# Fitting an antibody to ribosomal protein uS10

The surface this antibody Fv covers on uS10, a small ribosomal subunit protein from *Fusobacterium nucleatum*, centres on a helix, the C-terminal strand and the loop between them. Hydrophobic side chains and exposed backbone lie among charged residues.

Target: MASNKLRIYLKAYDHTLLDESAKRIAESAKKSGAIVAGPMPLPTKIRKYTVLRSVHVNKDSREQFEMRVHRRMIELVNSTDKAISSLTSVHLPAGVGIEIKQV

Starting design: VH: QVQLQQSGPRLVRPSQTLSLTCAISGDSISTGGIAWSWIRQSPSRGLEWLGRTNFKNPLENKYAVSVESRITVNPDTSRNQFTLQLNSVTPEDTALYYCAREVVKKILSGYFDYWGQGTLVTVSS VL: QSALTQPASVSGSPGQSITISCTGTSSDVGSGLPIHWYQQHPDKAPKVLLYENSKRASGVSSRFSGSKSGNTASLTISGLQAEDQADYHCQSLTLTTRVVFGGGTKLTVL

Predicted starting complex, target first:
Amino acid sequence: MASNKLRIYLKAYDHTLLDESAKRIAESAKKSGAIVAGPMPLPTKIRKYTVLRSVHVNKDSREQFEMRVHRRMIELVNSTDKAISSLTSVHLPAGVGIEIKQV
Amino acid sequence: QVQLQQSGPRLVRPSQTLSLTCAISGDSISTGGIAWSWIRQSPSRGLEWLGRTNFKNPLENKYAVSVESRITVNPDTSRNQFTLQLNSVTPEDTALYYCAREVVKKILSGYFDYWGQGTLVTVSS
Amino acid sequence: QSALTQPASVSGSPGQSITISCTGTSSDVGSGLPIHWYQQHPDKAPKVLLYENSKRASGVSSRFSGSKSGNTASLTISGLQAEDQADYHCQSLTLTTRVVFGGGTKLTVL
């Protein structure tokens, strides 16, 4: 009765790196025998930052930056333990975040 | 040779903020594939991971559920160090606190290859 | 209650082999996740022994070996020596990238 579905959430500021990582993860899961859906895009999140531009802290010299957090989801069905084991051998490049949720 | 040197107070009163610092030598706080964590140890709970900071990949920053409303782990690249801030402490936060280097190069396989010397923090009136 | 379960203590005589188990007890710590092992002598910080189930850290004797079957990882110490008397901890990540430690095992060399 335990769920045999996993959802793998990937996020990155660099969408090219994200898509390469998602493809690699999906391929690894397929080789382990899991049924793989995706990668599918999820809504992009926007994070905003305010920084000071000079060595002298001055409110008038502030700039605001916008960073986009791109996201992908991969869903796995069947053989999820083998898929997880296969994924732990995959190199995750710097700049990609991952979280897995059992559904 | 990577070394982690801890500093900070050993006695903190209830409701105050516990602050500890971990200075890094032999590596950079910004090294890729590396994160920096705080772990504490007590007789009743054993080893308990508190949280991590990953400077090159902040999307991997994470805190333990038990403390996530009270904790901040901050990098400081100019001093090559990172800090623990734990707010609103109680006597249950009394523990031996460690900083540690976390190797996070592979998916879901992070482990700690270098540890600080430990700081015993007592929370009492 | 830790999601990784270890026996509280084990003992052995010099020259013997002993095994310390580490068993995942929740859905967040599944059989596919690697286990890492640490040795901790009294009043010292933990030191990594094995990572990714069976890989030895630099400078660790080949007397230390690891394996994993299903939800249970094992640390085996062959040719037990007096200096092996210490606490041993297992550790894994959860699926949400949080860290979990086992409760620790005190090894006594008789």
């Amino acid at each position: 009765m335990a769920s045999n579905k996993l959802r793998i959430y990937l996020k990155a500021y660099d969408h090219t790196l994200l898509d390469e990582s998602a493809k690699r993860i999906a391929e690894s899961a397929k080789k382990s025998g899991a049924i793989v859906a995706g990668p599918m895009p999820l809504p992009t999140k926007i994070r905003k930052y305010t920084v000071l531009r000079s060595v002298h802290v001055n409110k008038d010299s502030r700039e605001q930056f916008e960073m986009r957090v791109h996201r992908r989801m991969i869903e796995l069905v069947n053989s999820t333990d083998k898929a997880i084991s296969s994924l732990t051998s995959v190199h995750l490049p710097a700049g990609v975040g991952i979280e897995i949720k059992q559904v | 040779q990577v070394q982690l040197q801890q500093s900070g107070p050993r006695l903190v009163r209830p409701s105050q903020t516990l602050s500890l610092t971990c200075a890094i030598s032999g590596d950079s706080i910004s090294t890729g594939g590396i994160a920096w964590s705080w772990i504490r140890q007590s007789p009743s709970r054993g080893l308990e991971w508190l949280g991590r900071t990953n400077f090159k990949n902040p999307l991997e920053n994470k805190y333990a559920v038990s403390v996530e409303s009270r904790i901040t782990v901050n990098p400081d690249t100019s001093r090559n160090q990172f800090t623990l801030q734990l707010n609103s402490v109680t006597p249950e936060d009394t523990a031996l606190y460690y900083c540690a280097r976390e190797v996070v190069k592979k998916i879901l396989s992070g482990y700690f290859d270098y540890w600080g010397q430990g700081t015993l923090v007592t929370v009492s009136s | 209650q830790s999601a990784l379960t270890q026996p509280a203590s084990v003992s052995g005589s010099p020259g013997q082999s002993i095994t310390i188990s580490c068993t995942g007890t929740s859905s967040d710590v599944g059989s596919g996740l690697p286990i890492h092992w640490y040795q901790q002598h009294p009043d010292k910080a933990p030191k990594v022994l094995l990572y990714e189930n069976s890989k030895r850290a630099s400078g660790v004797s080949s007397r230390f070996s690891g394996s994993k079957s299903g939800n249970t990882a094992s640390l085996t110490i062959s040719g037990l020596q007096a200096e092996d008397q210490a606490d041993y901890h297992c550790q894994s990540l959860t699926l949400t990238t949080r860290v979990v430690f086992g409760g620790g095992t005190k090894l006594t060399v008789l």

Structures and outcomes alike are computed rather than measured, with each effect reflecting a model's assessment of the predicted interface. Numbering is sequential along each chain. Antibody residues are marked VH or VL, and unmarked residues belong to the target.

## 1. Proline in place of VH Lys105

This CDR-H3 mutation is predicted to be deleterious. The lysine forms a backbone-to-backbone hydrogen bond with Leu92, whereas proline, which has no amide hydrogen, only grazes His91. Nearby VH Ile107 also loses its backbone bond to Val90 and its contact with Ile25, suggesting that the disturbance spreads along the loop.

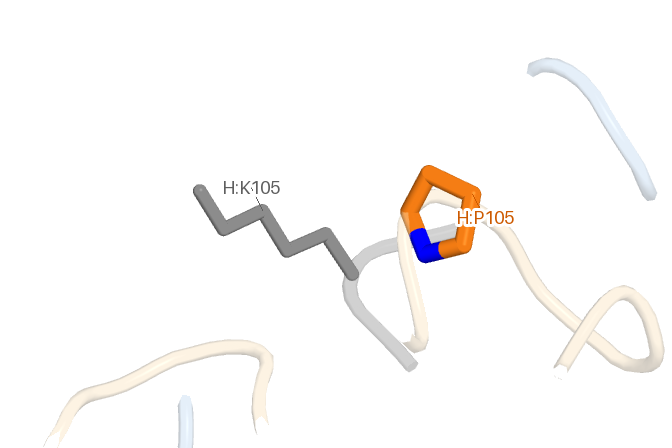
Proline (orange) in place of VH Lys105 (gray), with no target residue (blue in other close-ups) near enough to draw. Each close-up shows one of several predicted models, with close polar atoms joined by dashes; the text counts only contacts that most of the models share.

## 2. Serine in place of VH Lys105

The serine mutant is predicted to bind worse. It brushes His91 and Leu92 without making the backbone bond. Serine does have an amide hydrogen, so the lysine side chain may help hold the loop in a bonding position. Lysine stays.

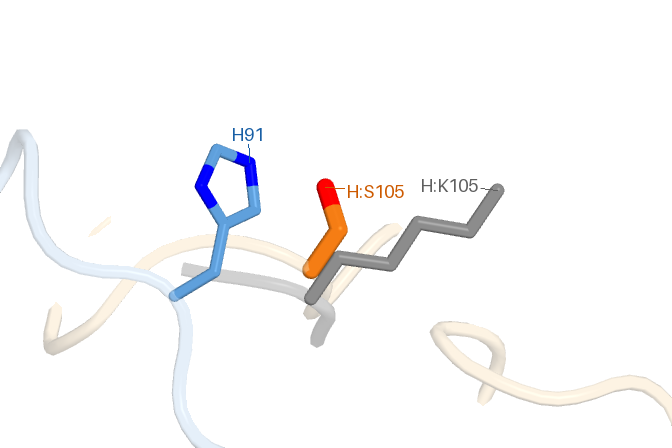
Serine in place of VH Lys105, beside target His91.

## 3. Phenylalanine in place of VL Thr96

This mutant is a far poorer predicted binder and is dropped. The CDR-L3 threonine rests against Glu99, while the phenylalanine cannot be placed reliably. The ring may be too bulky, but the contacts cannot confirm that.

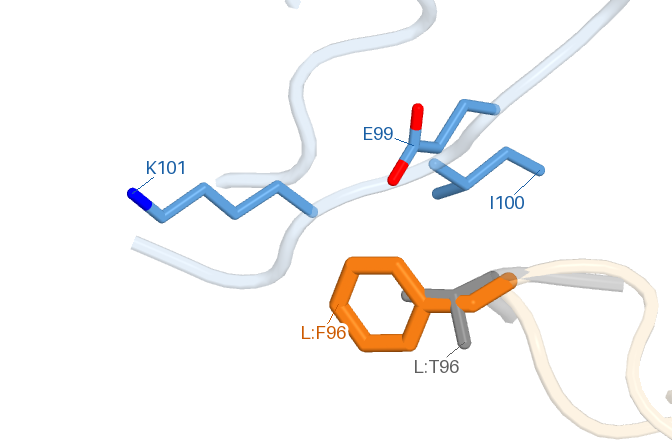
Phenylalanine in place of VL Thr96, with target Glu99, Ile100 and Lys101.

## 4. Glutamine in place of VH Leu59

The prediction is that this mutation is probably deleterious. In CDR-H2, leucine lies against Lys11, Ala12 and Tyr13, and glutamine keeps only Lys11. A polar amide may cover this patch less well, and leucine is retained.

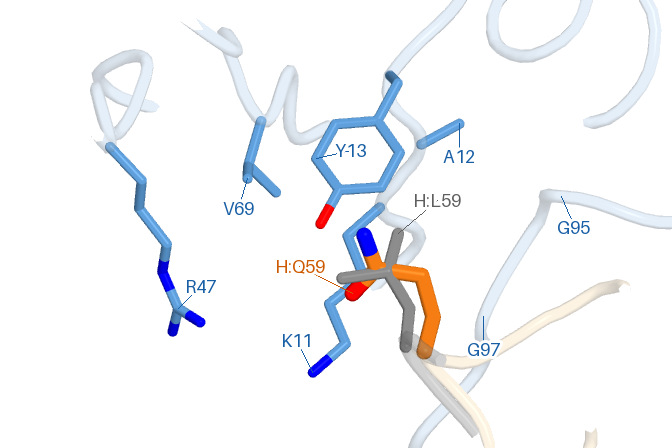
Glutamine in place of VH Leu59, among target residues including Lys11, Ala12 and Tyr13.

## 5. Asparagine in place of VL Ser27

This CDR-L1 change is predicted to be neutral and is not kept. Both residues merely skim Gln102, so exchanging small polar side chains here seems to matter little.

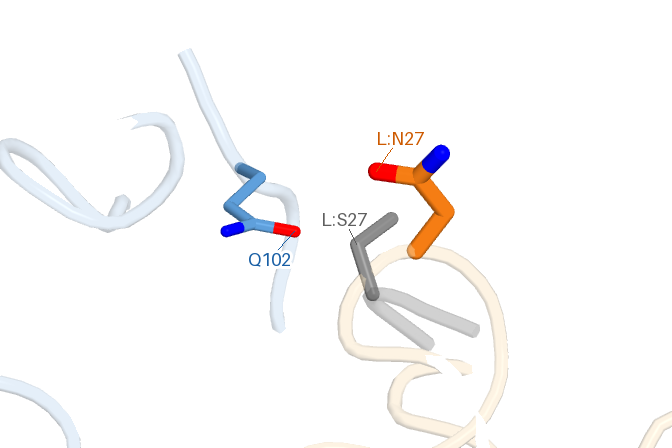
Asparagine in place of VL Ser27, near target Gln102.

## 6. Histidine in place of VH Glu60

Histidine makes a poorer predicted binder. The CDR-H2 glutamate sits against Gly97 and hydrogen-bonds to the backbone of Ile98, while histidine finds no lasting contact. New contacts elsewhere, including VH Leu59 with Val96, apparently do not compensate.

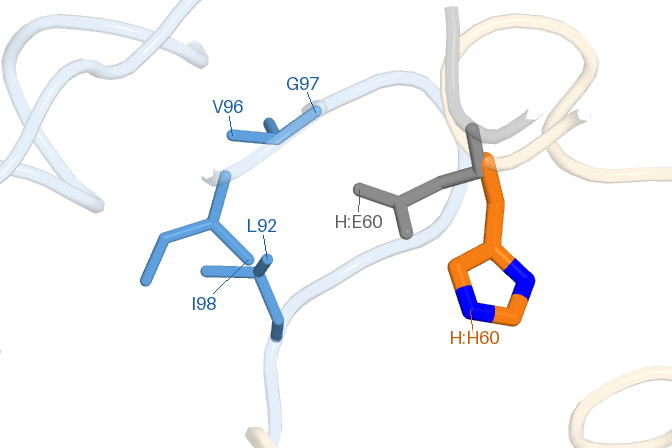
Histidine in place of VH Glu60, with target Leu92, Val96, Gly97 and Ile98.

## 7. Lysine in place of VH Glu60

With lysine, the antibody is predicted to bind worse. The Gly97 and Ile98 contacts give way to a faint touch on Val96, and VH Ile107 loses its Ile25 contact and Val90 backbone bond. Neither replacement seems able to engage the strand as the carboxylate does, so glutamate stays.

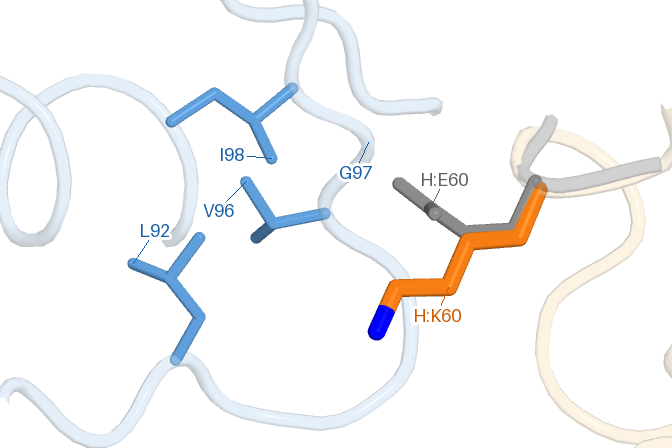
Lysine in place of VH Glu60, with target Leu92, Val96, Gly97 and Ile98.

## 8. Alanine in place of VH Ile34

Predicted binding is essentially unchanged. Neither side chain makes steady contact with the target from this CDR-H1 position, which plausibly explains the indifference. The starting sequence remains the best design so far.

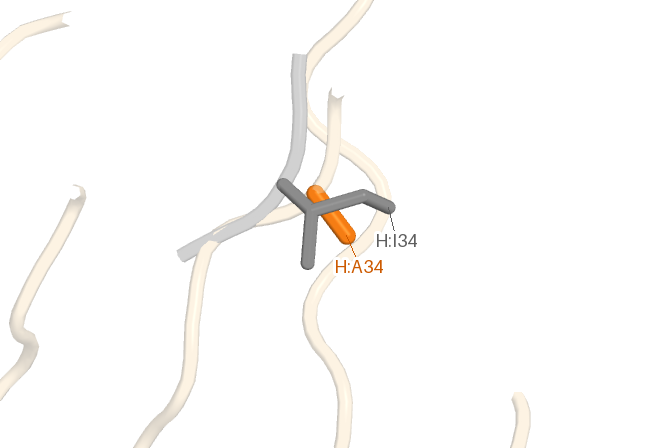
Alanine in place of VH Ile34, with no target residue near enough to draw.

## 9. Valine in place of VH Leu59

This mutation is predicted to be beneficial. Valine leaves leucine's Lys11–Tyr13 patch for Gly97 and Glu99, while VH Pro58 picks up Lys11 and VH Asn57 settles against Val96 and Gly97. In exchange, VH Glu60 loses its hold on the strand and VH Lys62 its salt bridge with Glu99.

Shorter than leucine or glutamine, valine may let CDR-H2 reseat in a way that outweighs those losses. This becomes the best design so far.

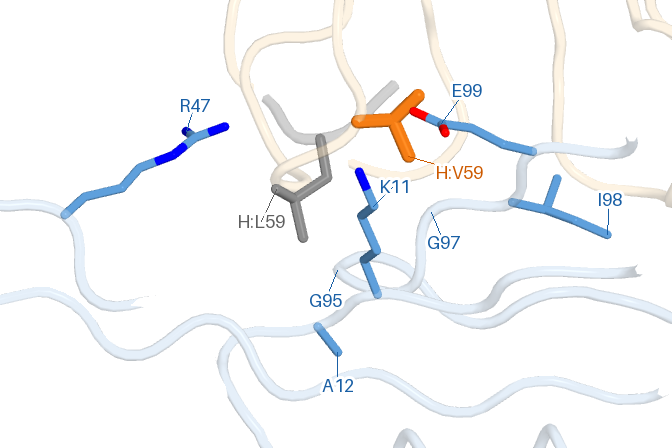
Valine in place of VH Leu59, among target residues including Lys11, Gly97 and Glu99.

## 10. Arginine in place of VL Gly30

The arginine mutant is a better predicted binder. Glycine hardly reaches Asp81, but arginine forms a salt bridge with it, lies along both Asp81 and Ile84, and hydrogen-bonds to the backbone of Ser79. A long, positive side chain appears to suit the acidic start of this helix. Elsewhere, VH Lys56 gains contact with Ala94. The arginine is carried forward alongside VH Val59.

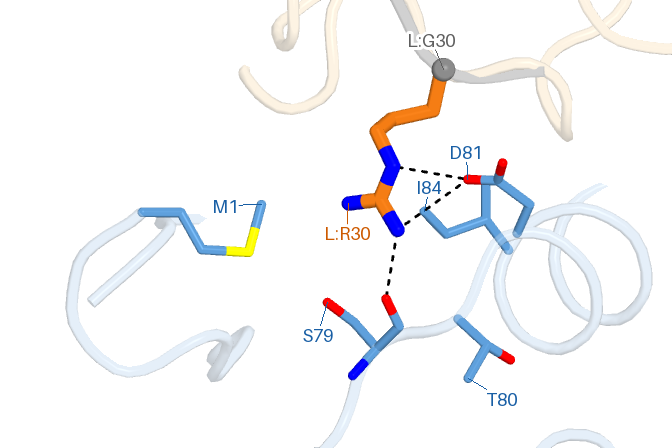
Arginine in place of VL Gly30, with target residues including Ser79, Asp81 and Ile84.

## 11. Leucine in place of VH Gly32

Leucine here is predicted to be deleterious. It makes firm contact with Ala94, which glycine only approaches, but VH Lys56 loses Ala94 and VH Asn57 loses Val96 and Gly97. The added bulk in CDR-H1 may displace CDR-H2, and glycine is kept.

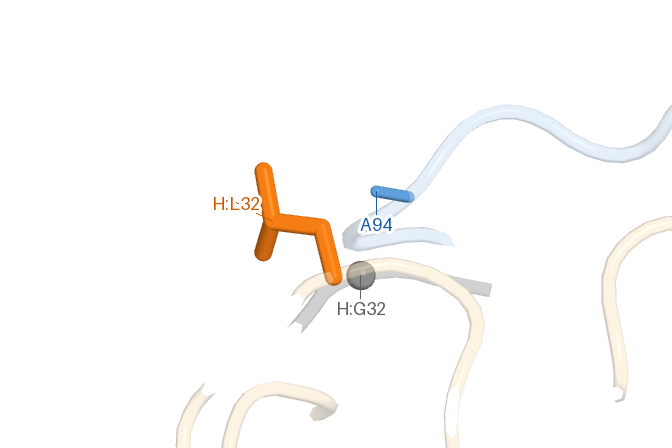
Leucine in place of VH Gly32, beside target Ala94.

## 12. Lysine in place of VL Arg30

This mutant is predicted to bind far worse. Lysine preserves the Asp81 salt bridge and Ile84 contact, but hydrogen-bonds to Gln102 instead of the Ser79 backbone. CDR-H2 contacts shift too, with VH Pro58 moving from Lys11 to Tyr49. Charge alone appears insufficient: arginine's broad guanidinium group may help set the whole antibody's orientation. Arginine stays.

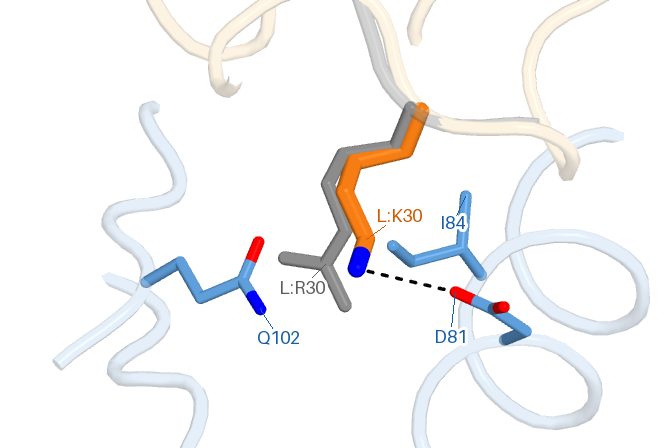
Lysine in place of VL Arg30, with the previous binder overlaid on the new pose, beside target Asp81, Ile84 and Gln102.

## 13. Isoleucine in place of VL Leu33

The result is a slightly poorer predicted binder. Leucine nestles against Ile84, whereas isoleucine only skims Ile84 and Thr88, perhaps because branching nearer the backbone fits the helix less well. VL Arg30 also loses its Ser79 backbone bond. Salt bridges from VH Glu60 to Arg47 and VH Lys62 to Glu99 seem not to cover the cost, and leucine remains.

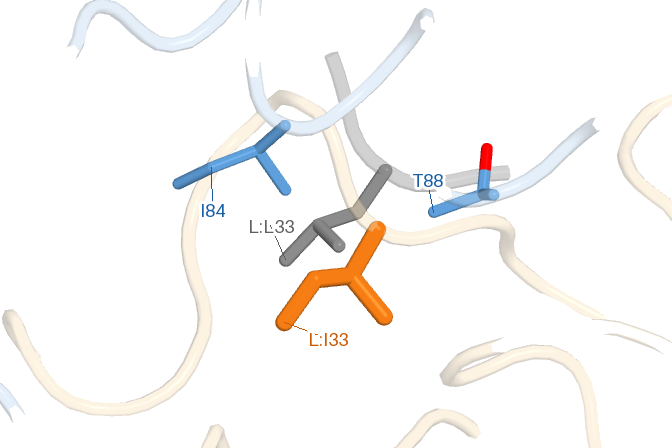
Isoleucine in place of VL Leu33, with target Ile84 and Thr88.

## 14. Valine in place of VL Leu95

The valine mutant is predicted to bind better and is kept. In the best design so far, this CDR-L3 leucine leans on Ile84; valine instead meets Leu6 and Gln102 on the strands. VL Arg30 gives up Ile84 and gains a hydrogen bond to the Ser79 side chain. The smaller residue may let both loops settle more comfortably.

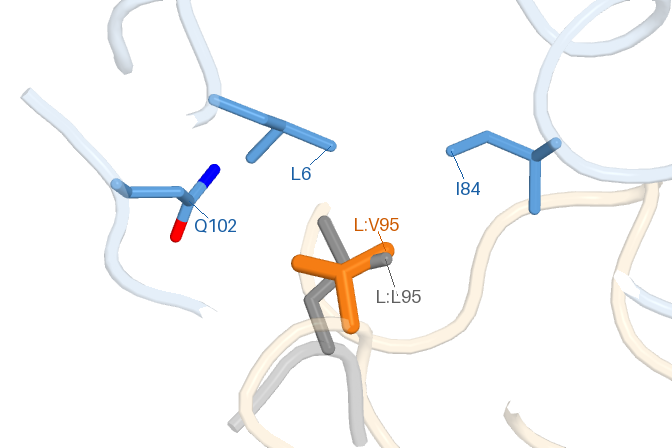
Valine in place of VL Leu95, with target Leu6, Ile84 and Gln102.

## What this target wants from a binder

The best design overall combines valine in place of VH Leu59, arginine in place of VL Gly30 and valine in place of VL Leu95. It is a far better predicted binder than the start, and its interface is modelled with confidence.

Final design: VH: QVQLQQSGPRLVRPSQTLSLTCAISGDSISTGGIAWSWIRQSPSRGLEWLGRTNFKNPVENKYAVSVESRITVNPDTSRNQFTLQLNSVTPEDTALYYCAREVVKKILSGYFDYWGQGTLVTVSS VL: QSALTQPASVSGSPGQSITISCTGTSSDVRSGLPIHWYQQHPDKAPKVLLYENSKRASGVSSRFSGSKSGNTASLTISGLQAEDQADYHCQSLTVTTRVVFGGGTKLTVL

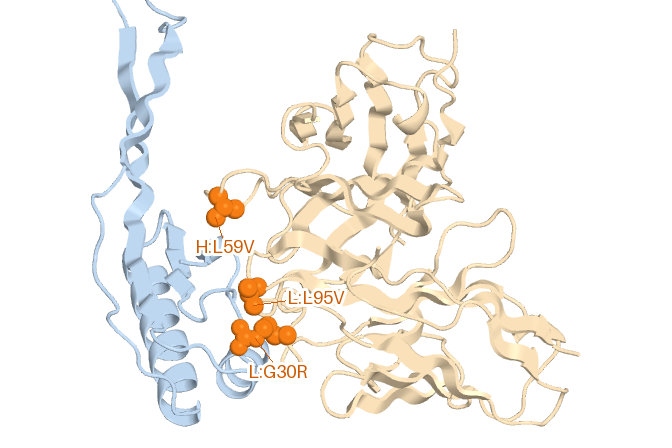
The final complex, with the target pale blue, the antibody pale orange and the side chains that differ from the start as orange spheres.

The predictions favor a hydrophobic centre secured by backbone hydrogen bonds. VH Ile107 lies among Ile25, Leu87, Val90, Leu92 and Ile98, and VH Leu108 covers Ile100, though no mutant tests either position. VH Lys105 and VH Ile107 pair with the backbone of Leu92 and Val90, respectively.

Along the helix, they favor arginine at VL 30, engaging Ser79 and Asp81, and leucine at VL 33 against Ile84. On the strands, they favor compact valines at VH 59 and VL 95, with VH Pro58 covering the Lys11–Tyr13 patch.

The changes to avoid most are lysine at VL 30 and phenylalanine at VL 96. Proline or serine at VH 105 and leucine at VH 32 are also disfavored. So are histidine and lysine at VH 60, although both are tested only before CDR-H2 rearranges, and the retained glutamate ends up near the like-charged Glu99.